Minibinder variants against the molybdopterin synthase catalytic subunit

The target was the molybdopterin synthase catalytic subunit from a Verrucomicrobiota bacterium.

Target sequence: MNPDELLITDQPIAGAEAAPWPAGGASGAVVVFWGVVRDLEAGAKIAALDYTAFRPMAEHQFRKILAEARERWPLQRVRVVHRLGVVAVGEASLLVRVESAHRAEAFAAAQFVINELKQRLPIWKEAVM

Starting binder sequence: DEIEFLNKLRKFQKELLKIAKKIKKNNSEKDKKEYRSVFKKMVSFLQGQKDEKILEFIDKMLKSFRKKLEKIADKNDNLKLFFKRHGLFFKNV

Here is the predicted structure of the unmutated complex.
Amino acid sequence: MNPDELLITDQPIAGAEAAPWPAGGASGAVVVFWGVVRDLEAGAKIAALDYTAFRPMAEHQFRKILAEARERWPLQRVRVVHRLGVVAVGEASLLVRVESAHRAEAFAAAQFVINELKQRLPIWKEAVM
Amino acid sequence: DEIEFLNKLRKFQKELLKIAKKIKKNNSEKDKKEYRSVFKKMVSFLQGQKDEKILEFIDKMLKSFRKKLEKIADKNDNLKLFFKRHGLFFKNV
Repeated sequence: MNPDELLITDQPIAGAEAAPWPAGGASGAVVVFWGVVRDLEAGAKIAALDYTAFRPMAEHQFRKILAEARERWPLQRVRVVHRLGVVAVGEASLLVRVESAHRAEAFAAAQFVINELKQRLPIWKEAVM
Repeated sequence: DEIEFLNKLRKFQKELLKIAKKIKKNNSEKDKKEYRSVFKKMVSFLQGQKDEKILEFIDKMLKSFRKKLEKIADKNDNLKLFFKRHGLFFKNV
């Protein structure tokens, strides 16, 4: 129903969101990327990152990013989950899952989507010491 | 109404730019705290808009605001990082 879905959530990202299977019958590749919070931010040791967002604009920009990606690669499904609020070191703040027929487009599209999300979505982070 | 909404956004941006210039000049934690407070209020105010045409106009306003912040932070990496965390800084440079 929503194969190209952005979910912005205050909850931990469920492991099921990253499940590589079942995939659609036309999908021969699934690429999964996890953005995980590190213990160092701008040269200082941290305990967490606190994420905030302008949610309607994030959805608006994601639809544009996805349209651009689909102009370049034949993609079966794209799933993005971004967690908001306080995300502790070692926990995931971002999940990107891309399905395509073959591996080349899955890797290329995943890299493109991740880079564009980080540049274009109004999601901000602040260190928690 | 939509005009009043956009005028209020413009007031937030003007206030943030004024505080940003103080941070550049004085590098004070008091001014940074004030910036963060006003920024959070602006983001909260923005959450009410879902109309695509208005979102496109807000996007243009935020891009213009980002460029002004980038100019204020020119050649100051610590200030760039501060604005990145509290604005649409460094997007599509």

All structures and effects on binding described here were computed predictions, not measurements.

The first variant changed binder lysine 33 to glutamate, glutamate 52 to proline and lysine 84 to leucine, and was predicted to be tolerated. In helix 3, Glu52 had made a hydrogen bond to target His60 and a salt bridge to target Arg63, whereas proline only grazed His60. The other two positions contributed little contact, and binder His86 gained a hydrogen bond to target Glu126. The starting design remained the incumbent.

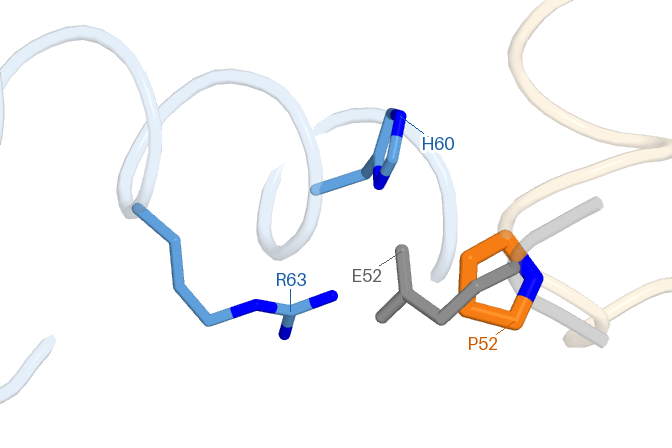
Binder glutamate 52 to proline beside target His60 and Arg63, with the old side chain gray, the new one orange and target residues blue. In every panel, a dashed line is a polar contact in that particular model; the discussion ignores those that don't recur across predictions.

With binder glutamine 47 to asparagine and lysine 91 to glutamate, the modelled interface improved. Like glutamine, the shorter Asn47 in helix 2 hydrogen-bonded to the backbone of target Ala53 and Arg55 and lay against Phe54. Loop residue 91 lost a faint contact with target Gln119. A less flexible amide may have suited the backbone site, but the contacts did not explain the gain. Both replacements were carried forward in the new incumbent.

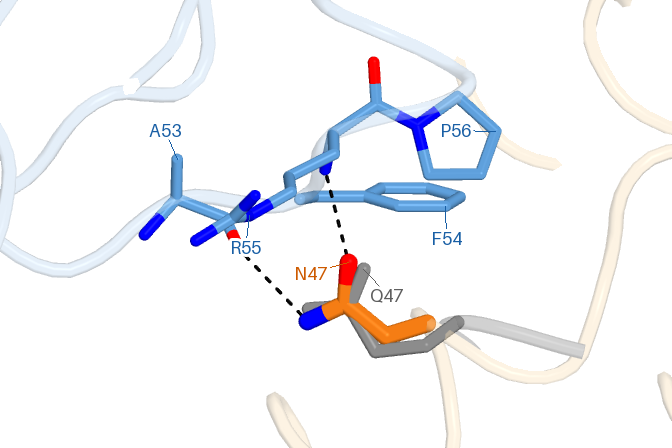
Binder glutamine 47 to asparagine, with target Ala53, Phe54, Arg55 and Pro56.

Changing binder leucine 46 to alanine and lysine 84 to arginine was predicted to be damaging. Ala46 in helix 2 still met target Phe54, but probably covered less of the ring. Position 84 stayed peripheral. Elsewhere, binder Asp59 gained a salt bridge to target Lys64, while binder Glu56 stopped resting against target His60.

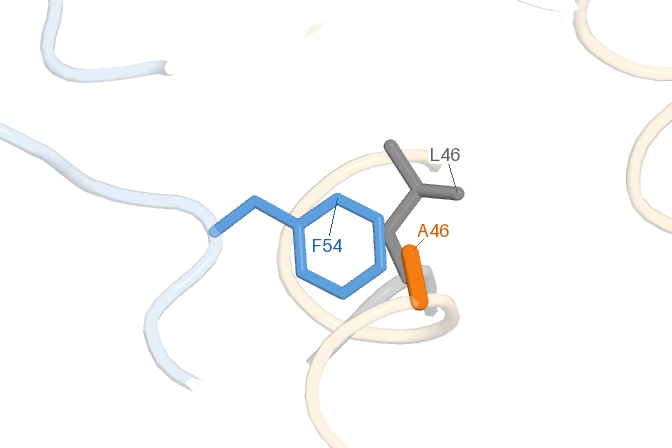
Binder leucine 46 to alanine, with target Phe54.

The modelled interface deteriorated with binder lysine 50 to tyrosine and arginine 85 to lysine. Tyr50 preserved the loop's contact with target Pro56. In the incumbent, Arg85 of helix 4 hydrogen-bonded to the backbone of target Ala42 and paired its own backbone with that of target Ala127. Lysine kept the charge but only brushed target Trp124 and Lys125, suggesting that charge alone was insufficient.

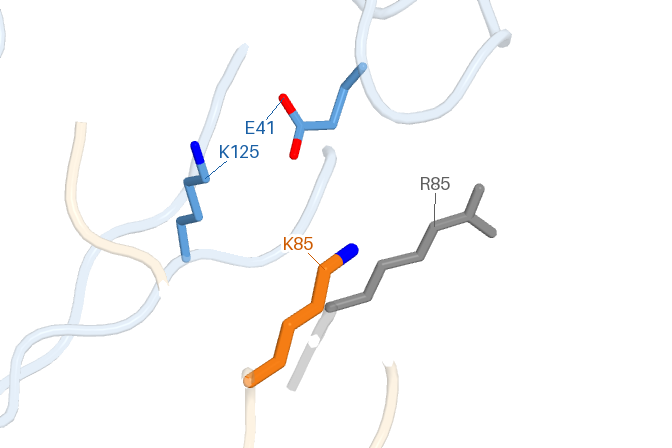
Binder arginine 85 to lysine near target Glu41 and Lys125, with the old binder laid onto the new pose.

Binder lysine 84 to glutamate, histidine 86 to phenylalanine and leucine 88 to valine were together predicted to be damaging. His86 in helix 4 had both leaned on target Glu126 and hydrogen-bonded to it. Phenylalanine kept the contact but had no polar side-chain atom for the bond, a plausible cost. Positions 84 and 88 remained marginal.

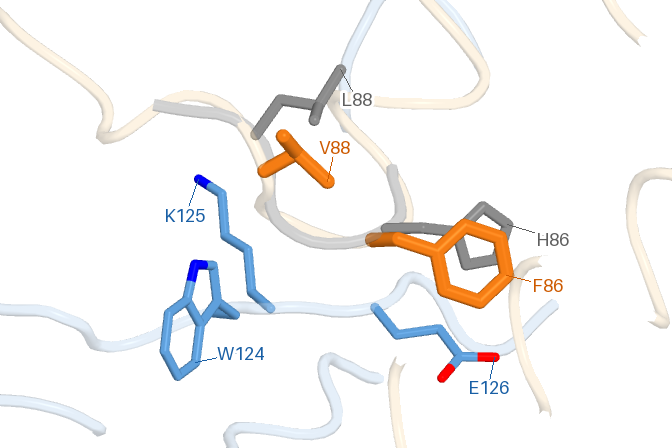
Binder histidine 86 to phenylalanine and leucine 88 to valine, with target Trp124, Lys125 and Glu126.

When binder phenylalanine 39 went to tyrosine and phenylalanine 89 to tyrosine, the modelled interface deteriorated sharply. Tyr39 in helix 2 stayed against target Trp124. Loop residue 89, previously against target Pro122 and Trp124, now lay against Arg120 and Pro122. The added hydroxyls may have been hard to accommodate around the largely nonpolar tryptophan.

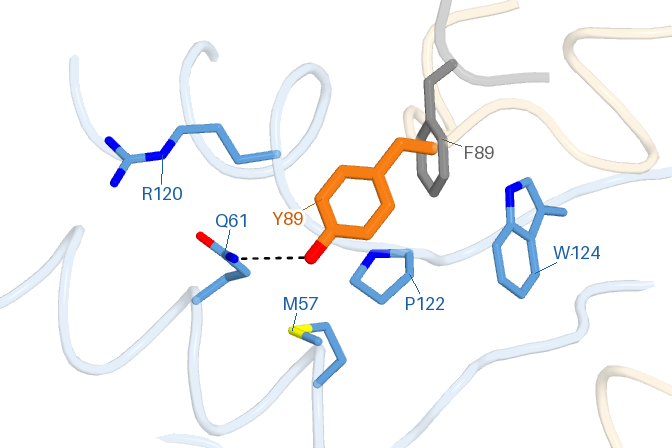
Binder phenylalanine 89 to tyrosine near target Arg120, Pro122 and Trp124, with the old binder laid onto the new pose.

A variant combining binder glutamate 56 to alanine, arginine 85 to glycine and valine 93 to methionine was predicted to be damaging. Ala56 in helix 3 gave up a hydrogen bond to target His60 and a salt bridge to target Lys64. Gly85 lost the arginine's backbone bonds and may also have loosened helix 4. Terminal residue 93 stayed clear of the target.

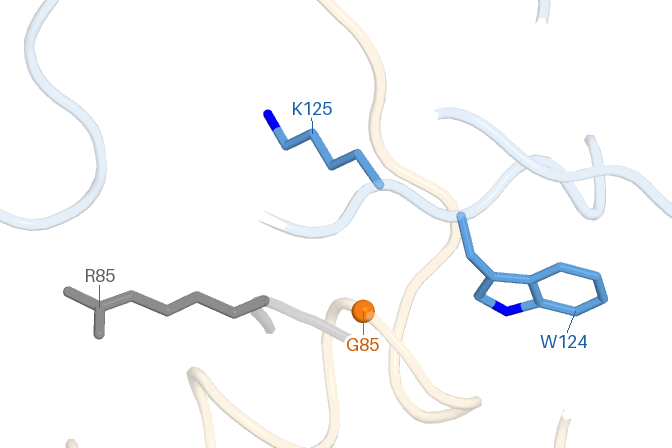
Binder arginine 85 to glycine near target Trp124 and Lys125, with the old binder laid onto the new pose.

Binder lysine 40 to asparagine, leucine 62 to tyrosine and valine 93 to glutamate made the modelled interface deteriorate. The short, neutral Asn40 in helix 2 lost the salt bridge to target Glu126. Tyr62 in helix 3 no longer met target Phe54, perhaps being too bulky for the leucine's place. Either loss could have mattered, while position 93 again made no lasting contact.

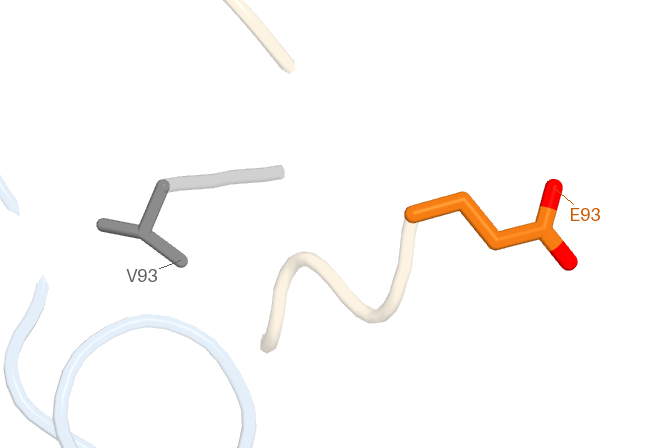
Binder valine 93 to glutamate, with the old binder laid onto the new pose and no target residue near enough to draw.

Replacing binder asparagine 47 with glutamate and glutamate 56 with arginine was predicted to be severely damaging. Glu47 kept the hydrogen bond to the target's Arg55 backbone but lost the one to Ala53, consistent with a carboxylate being unable to donate. Arg56 reversed the charge facing target Lys64, lost that salt bridge and only skimmed His60. Binder Leu55 also lost contact with that histidine.

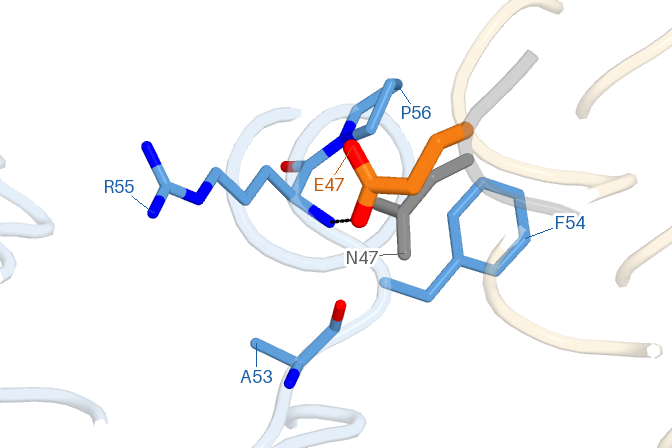
Binder asparagine 47 to glutamate, with target Ala53, Phe54, Arg55 and Pro56.

The modelled interface deteriorated after binder phenylalanine 39 went to valine, histidine 86 to aspartate and leucine 88 to alanine. Val39 fell short of target Trp124. Asp86 lost the hydrogen bond to target Glu126 and put a like charge near it, which was probably unfavorable. Position 88 still only grazed the tryptophan.

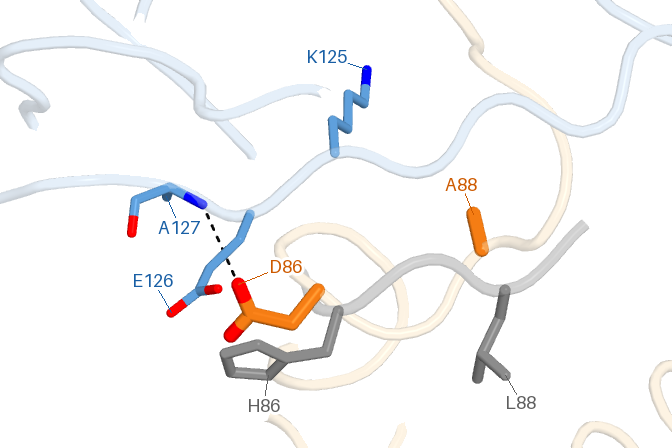
Binder histidine 86 to aspartate and leucine 88 to alanine, with target Lys125, Glu126 and Ala127.

Binder arginine 36 to tyrosine with leucine 55 to alanine was predicted to be highly damaging. Tyr36 in helix 2 traded a salt bridge to target Glu126 for a hydrogen bond and close contact. Leu55 in helix 3 had nestled among target Phe54, Pro56, Met57 and His60, and alanine reached only His60. Nearby contacts rearranged, with binder Leu62 leaving target Phe54, which suggested that Leu55 helped seat the helix.

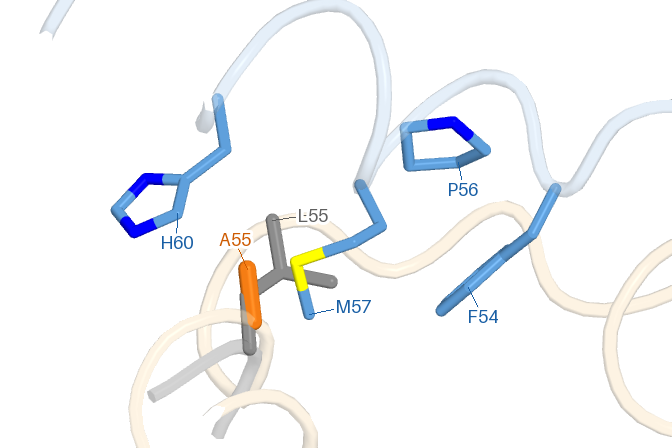
Binder leucine 55 to alanine, with target Phe54, Pro56, Met57 and His60.

With binder leucine 55 to aspartate and aspartate 59 to asparagine, the modelled interface deteriorated greatly. The binder could not be placed reliably, so its new contacts were unknown. Asp59 in helix 3 had rested against target Met57 and hydrogen-bonded to Gln61. Its replacement was chemically modest, making a charge in the leucine's hydrophobic site the likelier cause.

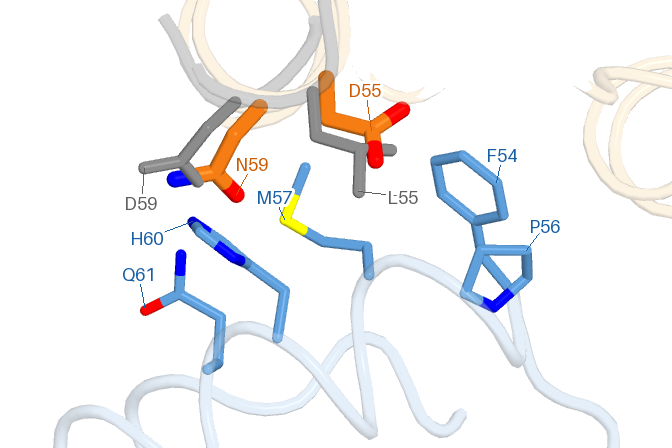
Binder leucine 55 to aspartate and aspartate 59 to asparagine, with target Phe54, Pro56, Met57, His60 and Gln61.

The combination of binder glutamate 52 to tryptophan, aspartate 59 to leucine and arginine 85 to serine was predicted to be damaging. Trp52 left target His60 and Arg63 for Pro56, which binder Leu55 no longer touched. Leu59 kept target Met57 but could not hydrogen-bond to Gln61, and Ser85 lost the arginine's backbone bonds. New contacts from binder Phe89 to target Gln119 and Arg120 apparently did not compensate.

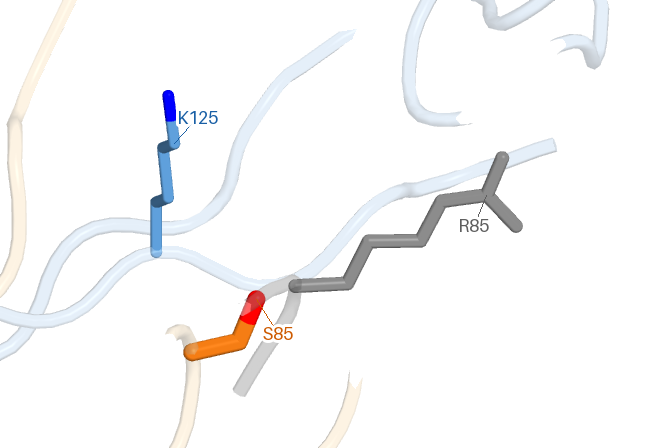
Binder arginine 85 to serine near target Lys125, with the old binder laid onto the new pose.

The modelled interface deteriorated steeply with binder valine 43 to alanine, asparagine 47 to glutamine and leucine 62 to valine. Ala43 in helix 2 still touched target Trp124 with less bulk, and Val62 did not reach target Phe54. Gln47 bonded to the target backbone at Ala53 but not Arg55. Since glutamine had made both bonds in the starting design, the smaller hydrophobic residues may have altered the fit.

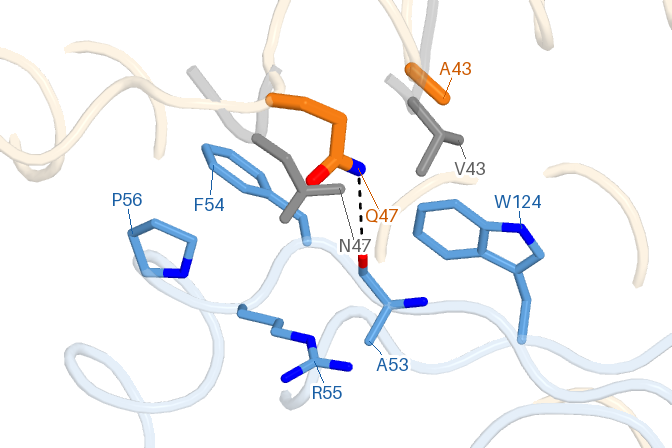
Binder asparagine 47 to glutamine and valine 43 to alanine, with target Ala53, Phe54, Arg55, Pro56 and Trp124.

Binder asparagine 47 to aspartate and lysine 84 to arginine were predicted to be strongly damaging. Although nearly the same shape as asparagine, Asp47 lost the backbone hydrogen bonds and only skirted target Ala53 through Pro56. Position 84 lost just a faint touch on target Glu41, so the exchange of a neutral amide for a charged acceptor was the more probable cause.

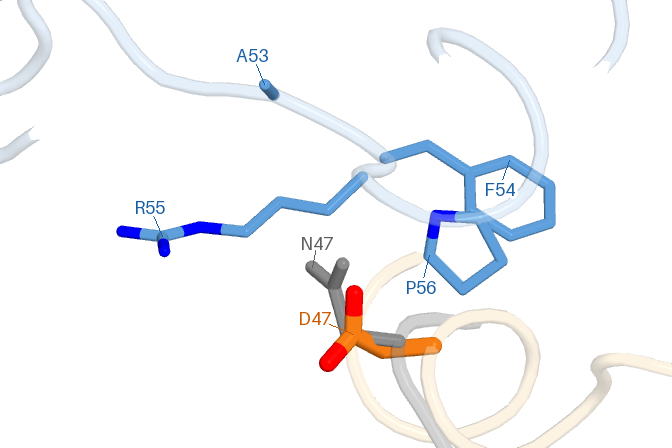
Binder asparagine 47 to aspartate, with target Ala53, Phe54, Arg55 and Pro56.

Taking binder phenylalanine 39 to valine, asparagine 47 to methionine and leucine 55 to aspartate made the modelled interface deteriorate severely. No dependable binding arrangement emerged. The variant had removed the ring against target Trp124, the amide that bonded to the target backbone and the leucine beside target Phe54, and their effects could not be separated.

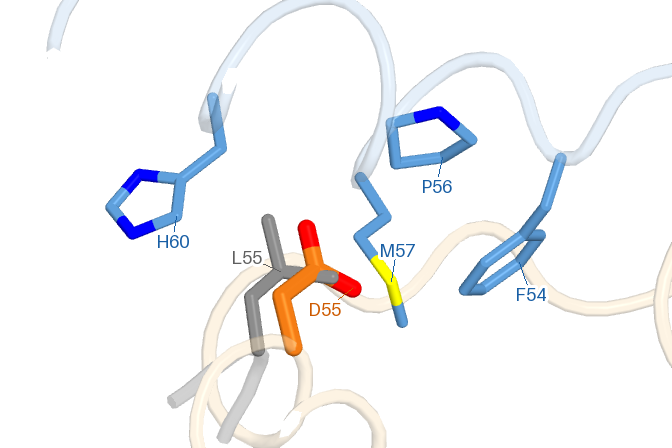
Binder leucine 55 to aspartate, with target Phe54, Pro56, Met57 and His60.

Binder arginine 85 to lysine, paired with glycine 87 to valine, was predicted to be damaging. Loop residue Val87 gained a hydrogen bond involving the backbone with target Trp124, but Lys85 again failed to reproduce the bonds to target Ala42 and Ala127. Arginine's broad guanidinium group may have held this segment in a way that lysine could not.

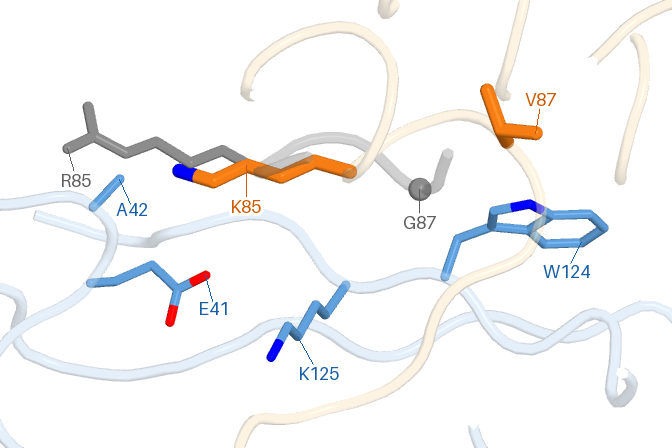
Binder arginine 85 to lysine and glycine 87 to valine near target Glu41, Ala42, Trp124 and Lys125, with the old binder laid onto the new pose.

A large deterioration of the modelled interface followed binder leucine 55 to aspartate, arginine 85 to proline and phenylalanine 89 to tyrosine. Asp55 kept target Met57 and His60 but lost Phe54 and Pro56. Pro85, which had no backbone NH to donate, lay against target Lys125 without the former bonds. Tyr89 left the target, so both ends of the interface had lost contacts.

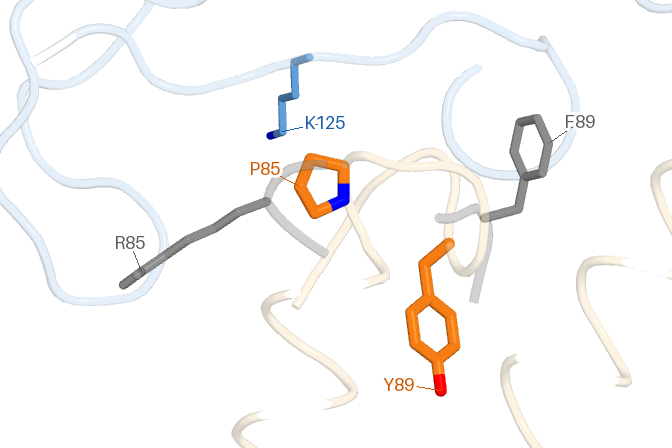
Binder arginine 85 to proline and phenylalanine 89 to tyrosine near target Lys125, with the old binder laid onto the new pose.

Binder aspartate 1 to serine, phenylalanine 57 to lysine and leucine 88 to methionine were together predicted to be advantageous. Neither terminal residue 1 nor residue 57 in helix 3 engaged the target before or after, and Met88 brushed target Trp124 much as leucine had. The contacts therefore offered no explanation. The variant became the incumbent.

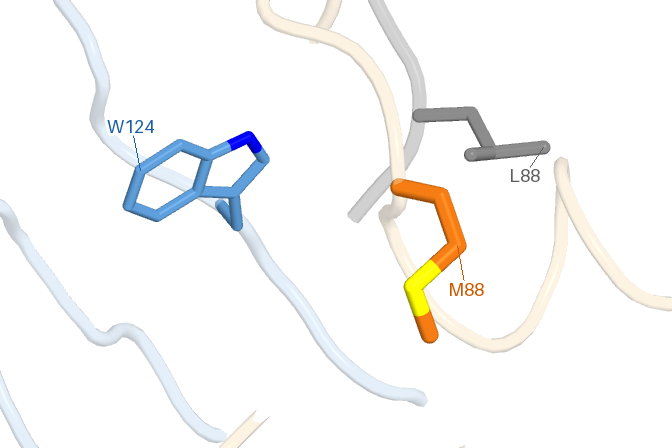
Binder leucine 88 to methionine, with target Trp124.

That incumbent was the best design overall, with a confidently predicted interface that improved on the start. It carried Ser1, Asn47, Lys57, Met88 and Glu91.

Final binder sequence: SEIEFLNKLRKFQKELLKIAKKIKKNNSEKDKKEYRSVFKKMVSFLNGQKDEKILEKIDKMLKSFRKKLEKIADKNDNLKLFFKRHGMFFENV

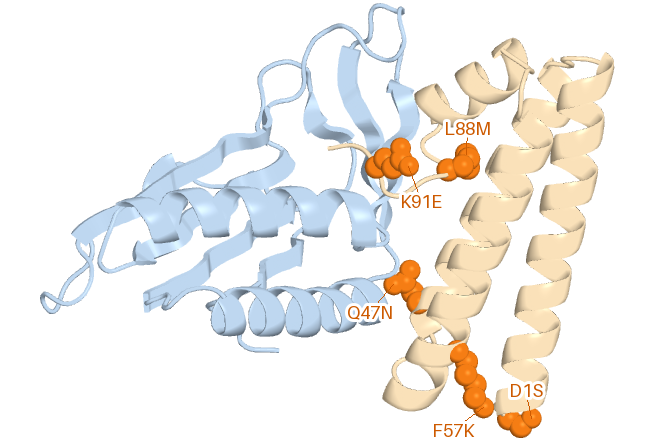
The final complex, with the target pale blue, the binder pale orange and the side chains that differ from the start as orange spheres.

Although replacements were always tested in combination, the predictions favored hydrophobic cover for two patches of the target. Around target Phe54, Pro56 and Met57, that meant binder Leu55 supported by Leu46, Ile58 and Leu62. At target Trp124, it meant binder Phe39 and Val43, with phenylalanine retained at position 89.

Among polar contacts, the predictions favored a neutral amide at binder position 47 for the target's Ala53 and Arg55 backbone, and arginine at 85 for its Ala42 and Ala127 backbone. Target Glu126 was served by basic or hydrogen-bonding side chains in binder Arg36, Lys40 and His86. Acidic binder Glu56 and Asp59 suited target His60, Gln61 and Lys64, while the salt bridge from binder Glu52 appeared dispensable. The predictions argued against shrinking the hydrophobic contact residues, adding hydroxyls at binder positions 39 and 89, replacing Arg85 even with lysine and, most strongly, placing an acid at binder position 47 or 55.